# Substitutions in an antibody Fv modelled against an archaeal NifU family protein

## The starting design

The starting design was an antibody Fv set against an archaeal NifU family protein. All structures and reported effects on binding came from computation, with no experiment behind them.

Target sequence: MADIDRATILASVGPIQAVLDAHDGEVNVVSTEGGIISISLEGGCTGCSATPTTAMQIYYSLMKLEDVNDVIFLNGELPEYMRAFIDDKLKIEP

Starting Fv: VH: EVQLQQSGAELVRAGSSVKMSCKASGYTSTKNIYNWVKQRPGQGLEWIGYIIMKNDYTKYNEKFKGKTTLTVDKSSSTAYMQLRSLTSEDSAVYFCARNDRRLEAFIFVYWGQGTTLTVSS VL: DIQMTQTTSSLSASLGDRVTISCRASQDIYNLLNWYQQKPDGTVSLLIYYASRLHSGVPSRFSGSGSGTDYSLTISNLEQEDIATYFCQQFVSTPLTFGGGTKLEIK

Backbone model:
Amino acid sequence: MADIDRATILASVGPIQAVLDAHDGEVNVVSTEGGIISISLEGGCTGCSATPTTAMQIYYSLMKLEDVNDVIFLNGELPEYMRAFIDDKLKIEP
Amino acid sequence: EVQLQQSGAELVRAGSSVKMSCKASGYTSTKNIYNWVKQRPGQGLEWIGYIIMKNDYTKYNEKFKGKTTLTVDKSSSTAYMQLRSLTSEDSAVYFCARNDRRLEAFIFVYWGQGTTLTVSS
Amino acid sequence: DIQMTQTTSSLSASLGDRVTISCRASQDIYNLLNWYQQKPDGTVSLLIYYASRLHSGVPSRFSGSGSGTDYSLTISNLEQEDIATYFCQQFVSTPLTFGGGTKLEIK
């Protein structure tokens, strides 16, 4: 049918971007095609222990949106157990 | 465990159309994304496109636009691919594939067994 | 479009050998790379995802590495069941693209 509105995606990650700005971090929306959102986490503590928590927060915020079908993190920052935990909380069937 | 069962081999005449199926067994979700992949004899894999079960959203490799129509039937958890105006270049094995929900879309954990299409002149 | 190149189309090795199969992307793919095995009967299965993560049930003699544009699949202690064709695949953007495949044969 239609691609999800990019502006809606940017608004959903805005609060997380604001926190990351204070730490020189950046959330880049690489693609919104088909409601399959590709995210790049840049700067700040890339690859450190805080990055998985940030990815989880983004995943939760975006997967709540009806037109979002998946979220893909470049470099795989979202651990599988966190993805599974959020899917369970959102009642997303496997 | 999910299994993808594809329809049987097809022998068809050039110029005709064919529709093949990919049925998922086991638990399914409306967010399931079904991908189709072409493999000509002795050659590599070529991505055709995907369809999302929930809303029929389709994305095609431009090479296959006009040749291919992807559809889904939610009630039977079945994805379909129709190929039209068949030529010998369409003779191939066609796979359906999808992710396990624990992994991101486009990580093809589940593959069907393939459907062999032979186009005769 | 992102081109994936496996420059070695065919490879022969002996049982117990260590082999490495290369895959190069035309641009950075941020480790969004999968490896698949296709057995001679045509069966396709996932080996590695995100460049280096071993899929459940895959023998530990398989490993993946690389970053940026250069990736590789390594098979240590080659076994008879490893006779197959190996494909890399990027999932950064559509169209999703595969390498041309590397057919592994055992002497």

Residues are numbered sequentially along each chain. H: and L: mark the binder's heavy and light chains, and unprefixed residues belong to the target.

CDR-H3 lay across the target's strands and a helix, with H:Phe106 against Ile36 and Ile72, and H:Arg101 forming salt bridges with Asp70 and Asp87. In CDR-H2, H:Tyr57 met the N-terminus and H:Lys59 paired with Glu33. The light chain covered Ile72 through L:Leu32 and L:Phe91, and reached Leu74 and Glu80.

Each candidate was built from and compared with the baseline, the best design up to that point.

## H:Glu104Gly

H:Glu104Gly was predicted to benefit binding. The CDR-H3 glutamate had rested against Ile72, whereas glycine only grazed Asp70 and Arg83. Removing a carboxylate from beside a hydrophobic residue and near the acidic Asp70 may have relieved an unfavorable fit, and glycine may also have freed the loop's backbone. This candidate became the baseline.

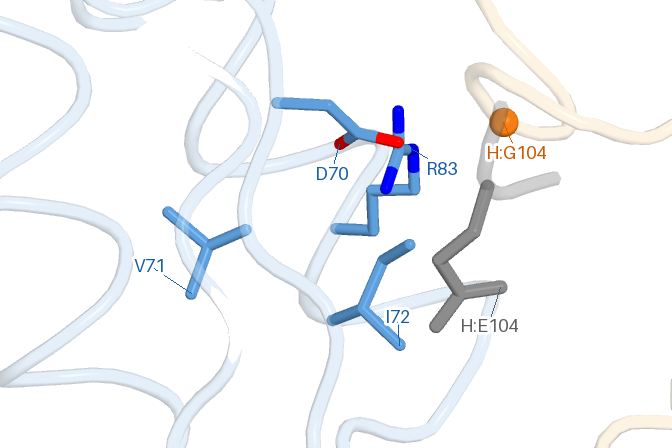
H:Glu104Gly near Asp70, Ile72 and Arg83, with the old side chain in gray, the new one in orange and target residues in blue. Only one of the repeated predictions is pictured each time, with dashes for its possible hydrogen bonds; the text goes by what most predictions agree on, which may be fewer bonds.

## H:Ser29Tyr

H:Ser29Tyr left computed binding about where it was. In CDR-H1, serine had skimmed Glu93 and Pro94, and tyrosine lay against Glu93. A ring against a charged and probably mobile chain end may have offered little. The substitution was not kept.

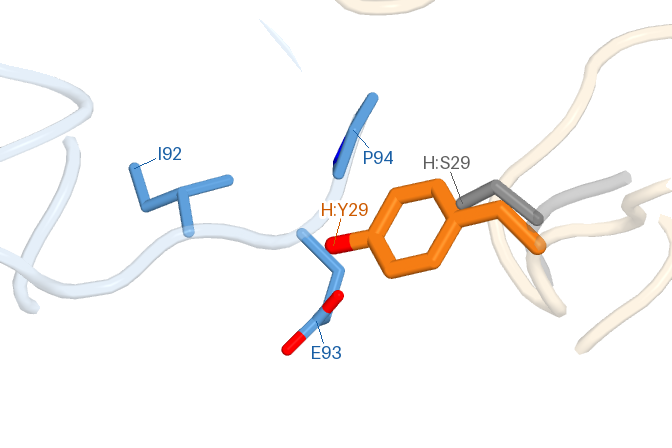
H:Ser29Tyr beside Ile92, Glu93 and Pro94.

## H:Arg101Phe

With H:Arg101Phe, binding was expected to stay level with the baseline. The substitution gave up a salt bridge with Asp87 and a hydrogen bond to the Glu93 backbone, but removed a positive charge from near Arg83. Phenylalanine kept the Ile92 contact and the main-chain hydrogen bond to Arg83, and added Met63. Hydrophobic contact and reduced repulsion plausibly offset the polar losses. The baseline retained arginine.

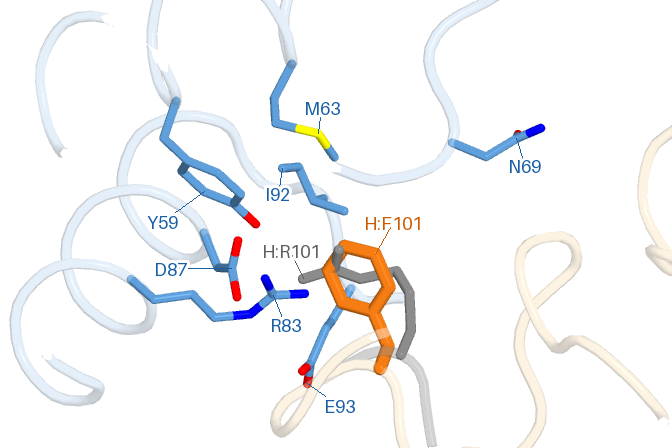
H:Arg101Phe among Met63, Arg83, Asp87, Ile92 and Glu93.

## H:Tyr50Arg, H:Tyr57Trp and L:Tyr30Lys

Together, H:Tyr50Arg, H:Tyr57Trp and L:Tyr30Lys improved predicted binding. H:Tyr57 had contacted Ala2, Glu33 and Gly34, with hydrogen bonds to Asp3 and the Gly34 backbone. Tryptophan gave up those bonds but spread across Ala2, Asp3, Ile4, Gly34 and Asp67, as suits a broad ring lying over adjacent loops.

H:Arg50, like the tyrosine before it, only brushed Glu33, Gly34 and Ile36, and L:Lys30 preserved the Leu74 contact. Both added positive charge facing an acidic target. Elsewhere, H:Asn32 gained a hydrogen bond to the Pro94 backbone. This comparison could not apportion the credit, and all three substitutions entered the baseline.

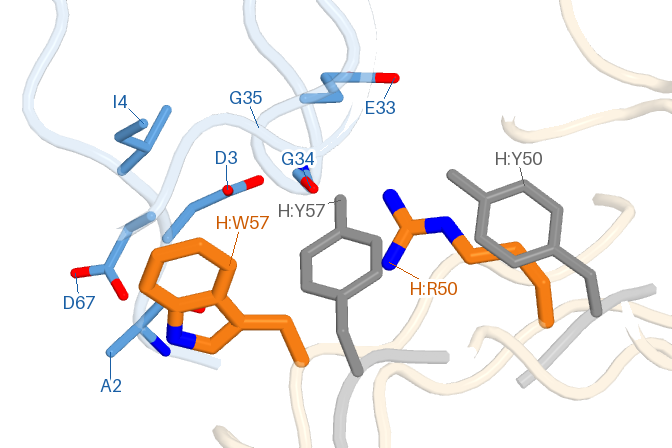
H:Tyr57Trp and H:Tyr50Arg with Ala2, Asp3, Ile4, Glu33, Gly34 and Asp67.

## H:Asp56Ser, H:Asp100Tyr and L:Leu32Ile

For the candidate carrying H:Asp56Ser, H:Asp100Tyr and L:Leu32Ile, modelled binding deteriorated sharply. Neither residue at H:56 held a stable contact, and both residues at H:100 lay against Pro94. The clearest local change was in CDR-L1, where isoleucine contacted Leu74 in place of Ile72, perhaps because branching nearer the backbone altered its reach. Hydrogen bonds from H:Tyr27, H:Asn32 and H:Arg102 to the target's C-terminal tail also disappeared, so the cause may have lain in either chain. The set was discarded.

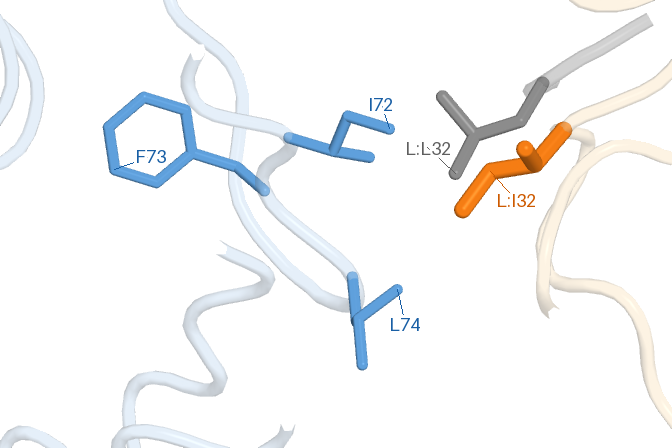
L:Leu32Ile next to Ile72, Phe73 and Leu74.

## L:Tyr50Arg

If L:Tyr50Arg were made, the prediction was that binding would be compromised. This CDR-L2 tyrosine had lightly touched Ile72 and Arg83, and arginine made similarly faint contact with Ile72, Phe73 and Glu77, without a salt bridge. More distantly, H:Lys54 lost its salt bridge with Asp67. The local contacts did not explain the decline, although a subtle shift of the whole Fv might have. Tyrosine stayed.

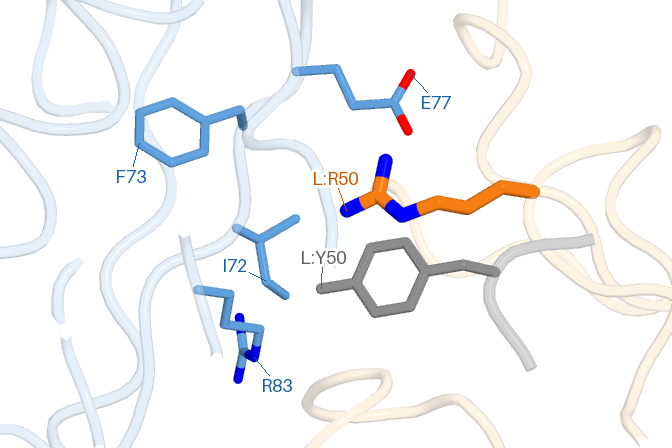
L:Tyr50Arg near Ile72, Phe73, Glu77 and Arg83.

## H:Trp57Tyr, H:Phe108Leu and L:Lys30Ser

H:Trp57Tyr, H:Phe108Leu and L:Lys30Ser were predicted to be strongly detrimental in combination. Tyrosine at H:57 lay against Glu33 and Gly34, leaving the N-terminal residues and Asp67, while serine at L:30 was apparently too short to rest properly against Leu74. H:108 had no persistent target contact in either form, so any effect there was presumably indirect. Reduced coverage at the two contacting positions was a plausible cause, and the baseline was unchanged.

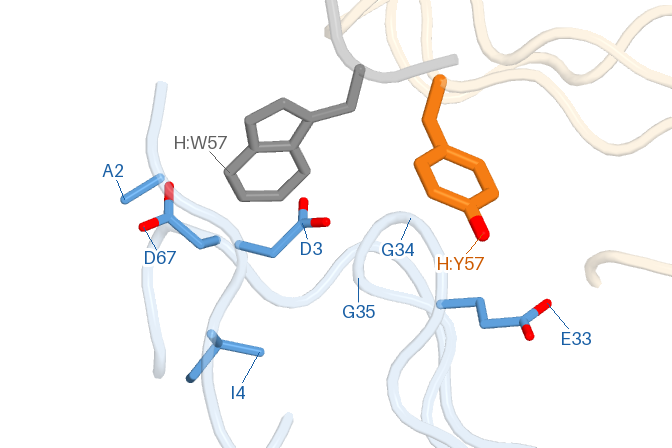
H:Trp57Tyr with Ala2, Asp3, Ile4, Glu33, Gly34 and Asp67.

## H:Arg50Tyr, H:Asp56Gly and H:Trp57Tyr

H:Arg50Tyr, H:Asp56Gly and H:Trp57Tyr impaired computed binding. H:Tyr50 settled against Ile36, and H:Gly56 grazed Met1. H:Tyr57 contacted Met1, Glu33 and Gly34 and formed a hydrogen bond with Asp3, but did not reach Ile4 or Asp67. The new contacts appeared insufficient to replace those of tryptophan, and none of the substitutions was carried forward.

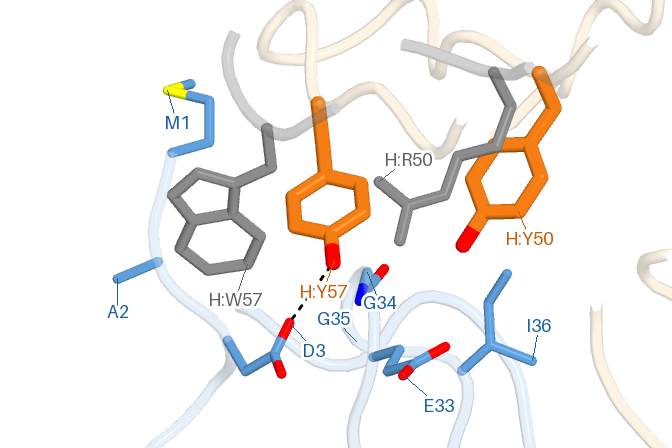
H:Trp57Tyr and H:Arg50Tyr near Met1, Asp3, Glu33, Gly34 and Ile36.

## H:Asn55Phe, H:Gly104His and H:Ala105His

With H:Asn55Phe, H:Gly104His and H:Ala105His, binding was expected to fall steeply. The complex could not be modelled reliably, so the new contacts were unknown. In the baseline, H:Asn55 had only skimmed Asp67, but H:Ala105, next to H:Gly104, sat against Ile36 and Asp70 with its backbone hydrogen-bonded to the latter. Two imidazole rings may have overcrowded this close approach, though the phenylalanine could not be excluded as a cause. The candidate was dropped.

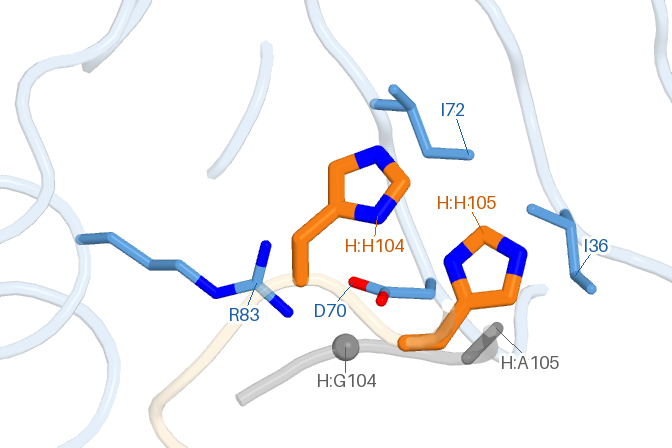
H:Ala105His and H:Gly104His with Ile36, Asp70, Ile72 and Arg83.

## H:Thr58Leu

Were the binder to take on H:Thr58Leu, essentially no change in binding was predicted. Leucine turned a glancing CDR-H2 contact with Met1 into a fuller one. The pairing was chemically reasonable, but a terminal methionine may be too exposed to provide much anchorage. Threonine was retained.

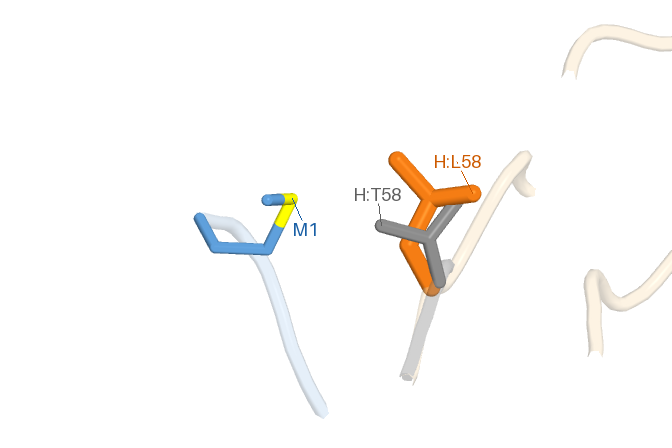
H:Thr58Leu beside Met1.

## H:Ile33Gln, H:Ala105Val and L:Arg53His

For H:Ile33Gln with H:Ala105Val and L:Arg53His, modelled binding weakened. Polar glutamine largely lost the contact that isoleucine had made with Ile36, and the shorter histidine only brushed Glu80, against which arginine had rested. Valine preserved alanine's contacts, including the backbone hydrogen bond to Asp70. This pattern pointed toward H:33 or L:53, but no substitution was isolated and none was kept.

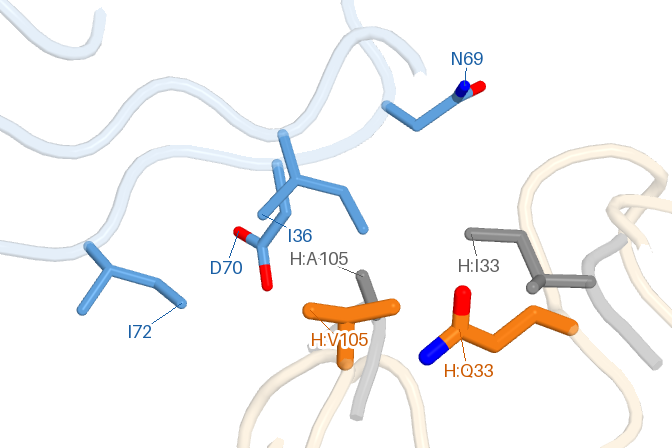
H:Ala105Val and H:Ile33Gln near Ile36, Asn69, Asp70 and Ile72.

## H:Asn32Ser, H:Arg101Leu and H:Phe106Leu

The combination of H:Asn32Ser, H:Arg101Leu and H:Phe106Leu left predicted binding about the same. Serine lost the hydrogen bond to the Pro94 backbone, while H:Arg98 gained one. H:Leu101 lay along Ile92, Glu93 and Pro94 and kept its main-chain bond to Arg83, and H:Leu106 still covered Ile36. As with the earlier phenylalanine, H:101 seemed able to do without a charge. The baseline stood.

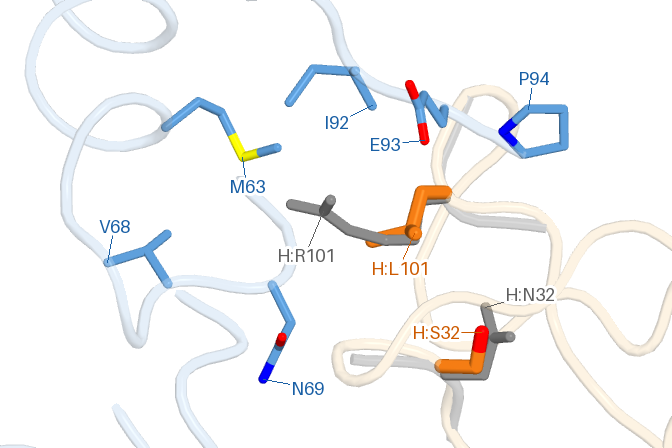
H:Arg101Leu and H:Asn32Ser with Met63, Ile92, Glu93 and Pro94.

## H:Arg50Tyr, L:Arg53Tyr and L:Val92Tyr

H:Arg50Tyr, L:Arg53Tyr and L:Val92Tyr were predicted to be markedly detrimental to binding. Each tyrosine nevertheless found a partner: H:Tyr50 lay against Ile36, L:Tyr92 against Leu74, and L:Tyr53 formed a hydrogen bond with Glu77, abandoning Glu80. These contacts did not readily explain so large a decline. Removing two positive charges opposite an acidic target, or accommodating three rings, may have been responsible. The set was not adopted.

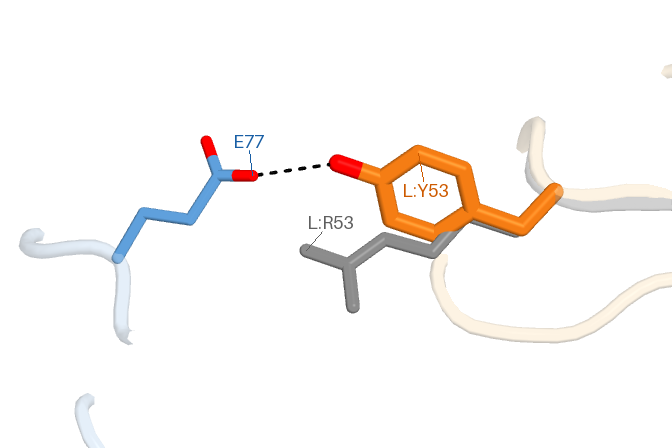
L:Arg53Tyr beside Glu77, with the old binder laid onto the new pose.

## H:Lys54Phe, H:Arg101Tyr and H:Arg102Ile

H:Lys54Phe, H:Arg101Tyr and H:Arg102Ile severely impaired computed binding, and no dependable arrangement of the complex emerged. In the baseline, H:Lys54 had formed salt bridges with Glu66 and Asp67, and H:Arg102 with Asp88, which neither hydrophobic replacement could reproduce. Since H:101 had tolerated phenylalanine and leucine, the other two substitutions were the likelier causes, although neither was examined alone. The baseline kept all three basic residues.

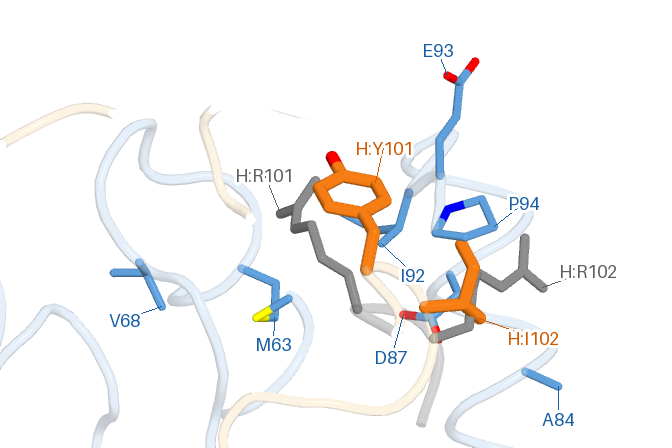
H:Arg101Tyr and H:Arg102Ile near Ala84, Asp87, Ile92 and Pro94, with the variant laid onto the earlier design's pose.

## L:Leu32Asn

With L:Leu32Asn, binding was expected to decrease greatly. Asparagine left Ile72, contacted Leu74 and formed a hydrogen bond with the Asn75 backbone, while hydrogen bonds between CDR-H1 and the target rearranged. The earlier isoleucine had also exchanged Ile72 for Leu74 in a candidate that fared very poorly. Both results suggested that leucine's fit against Ile72 mattered, beyond hydrophobicity alone. Leucine was kept.

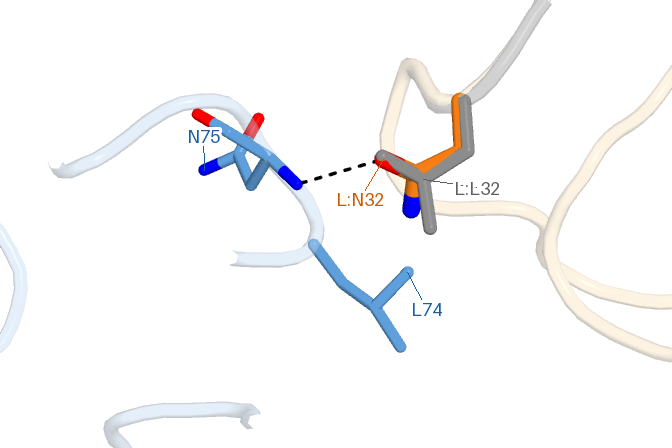
L:Leu32Asn near Leu74 and Asn75, with the old binder laid onto the new pose.

## H:Trp57Tyr

H:Trp57Tyr on its own produced a large loss of predicted binding. Tyrosine contacted Glu33 and Gly34 but relinquished Ala2, Asp3, Ile4 and Asp67, and H:Lys54 no longer rested against Glu66. This reversal isolated tryptophan as important to the baseline, probably because its larger ring spanned neighboring loops. The milder decline when tyrosine came with H:Arg50Tyr and H:Asp56Gly suggested that its cost depended on the surrounding residues. Tryptophan remained.

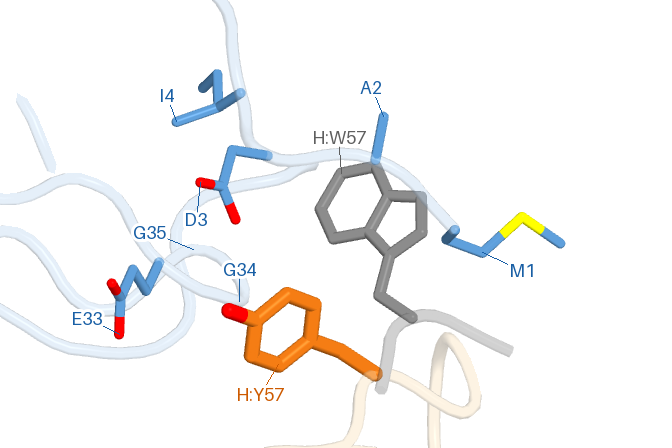
H:Trp57Tyr with Ala2, Asp3, Ile4, Glu33 and Gly34.

## The resulting design

The best design carried H:Tyr50Arg, H:Tyr57Trp, H:Glu104Gly and L:Tyr30Lys. It was predicted to bind better than the starting Fv, and its interface was modelled with confidence.

Final Fv: VH: EVQLQQSGAELVRAGSSVKMSCKASGYTSTKNIYNWVKQRPGQGLEWIGRIIMKNDWTKYNEKFKGKTTLTVDKSSSTAYMQLRSLTSEDSAVYFCARNDRRLGAFIFVYWGQGTTLTVSS VL: DIQMTQTTSSLSASLGDRVTISCRASQDIKNLLNWYQQKPDGTVSLLIYYASRLHSGVPSRFSGSGSGTDYSLTISNLEQEDIATYFCQQFVSTPLTFGGGTKLEIK

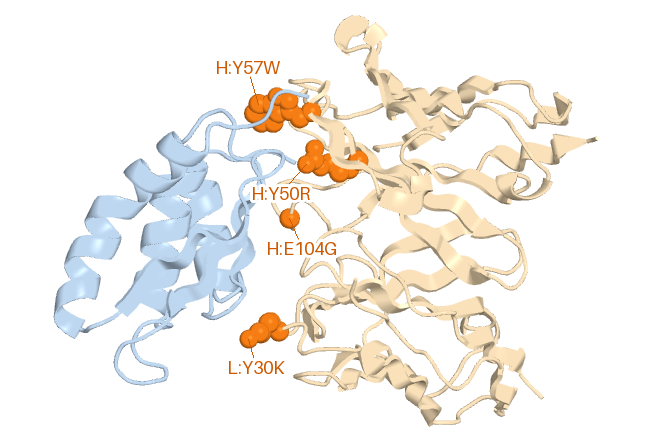
The whole final complex, with the target in pale blue, the binder in pale orange and side chains that differ from the start as orange spheres.

## What the predictions favored against this target

The clearest preferences, each supported by a single substitution, were for tryptophan at H:57 across the N-terminus, Gly34 and Asp67; leucine at L:32 against Ile72; and glycine over glutamate at H:104. Combined substitutions suggested, less firmly, a compact residue at H:105 and hydrophobic cover of Ile36 from H:33 and H:106. They also favored basic side chains at H:54, H:102 and L:53, facing Glu66 and Asp67, Asp88, and Glu80, respectively.

H:101 accepted arginine, phenylalanine or leucine, each preserving the backbone bond to Arg83, while larger residues at H:29 and H:58 brought no predicted gain. The predictions argued against shrinking H:57 to tyrosine, drawing L:32 away from Ile72 and placing arginine at L:50. More tentatively, they discouraged crowding H:104 and H:105 or exchanging the basic residues around the target's acidic patches for uncharged ones.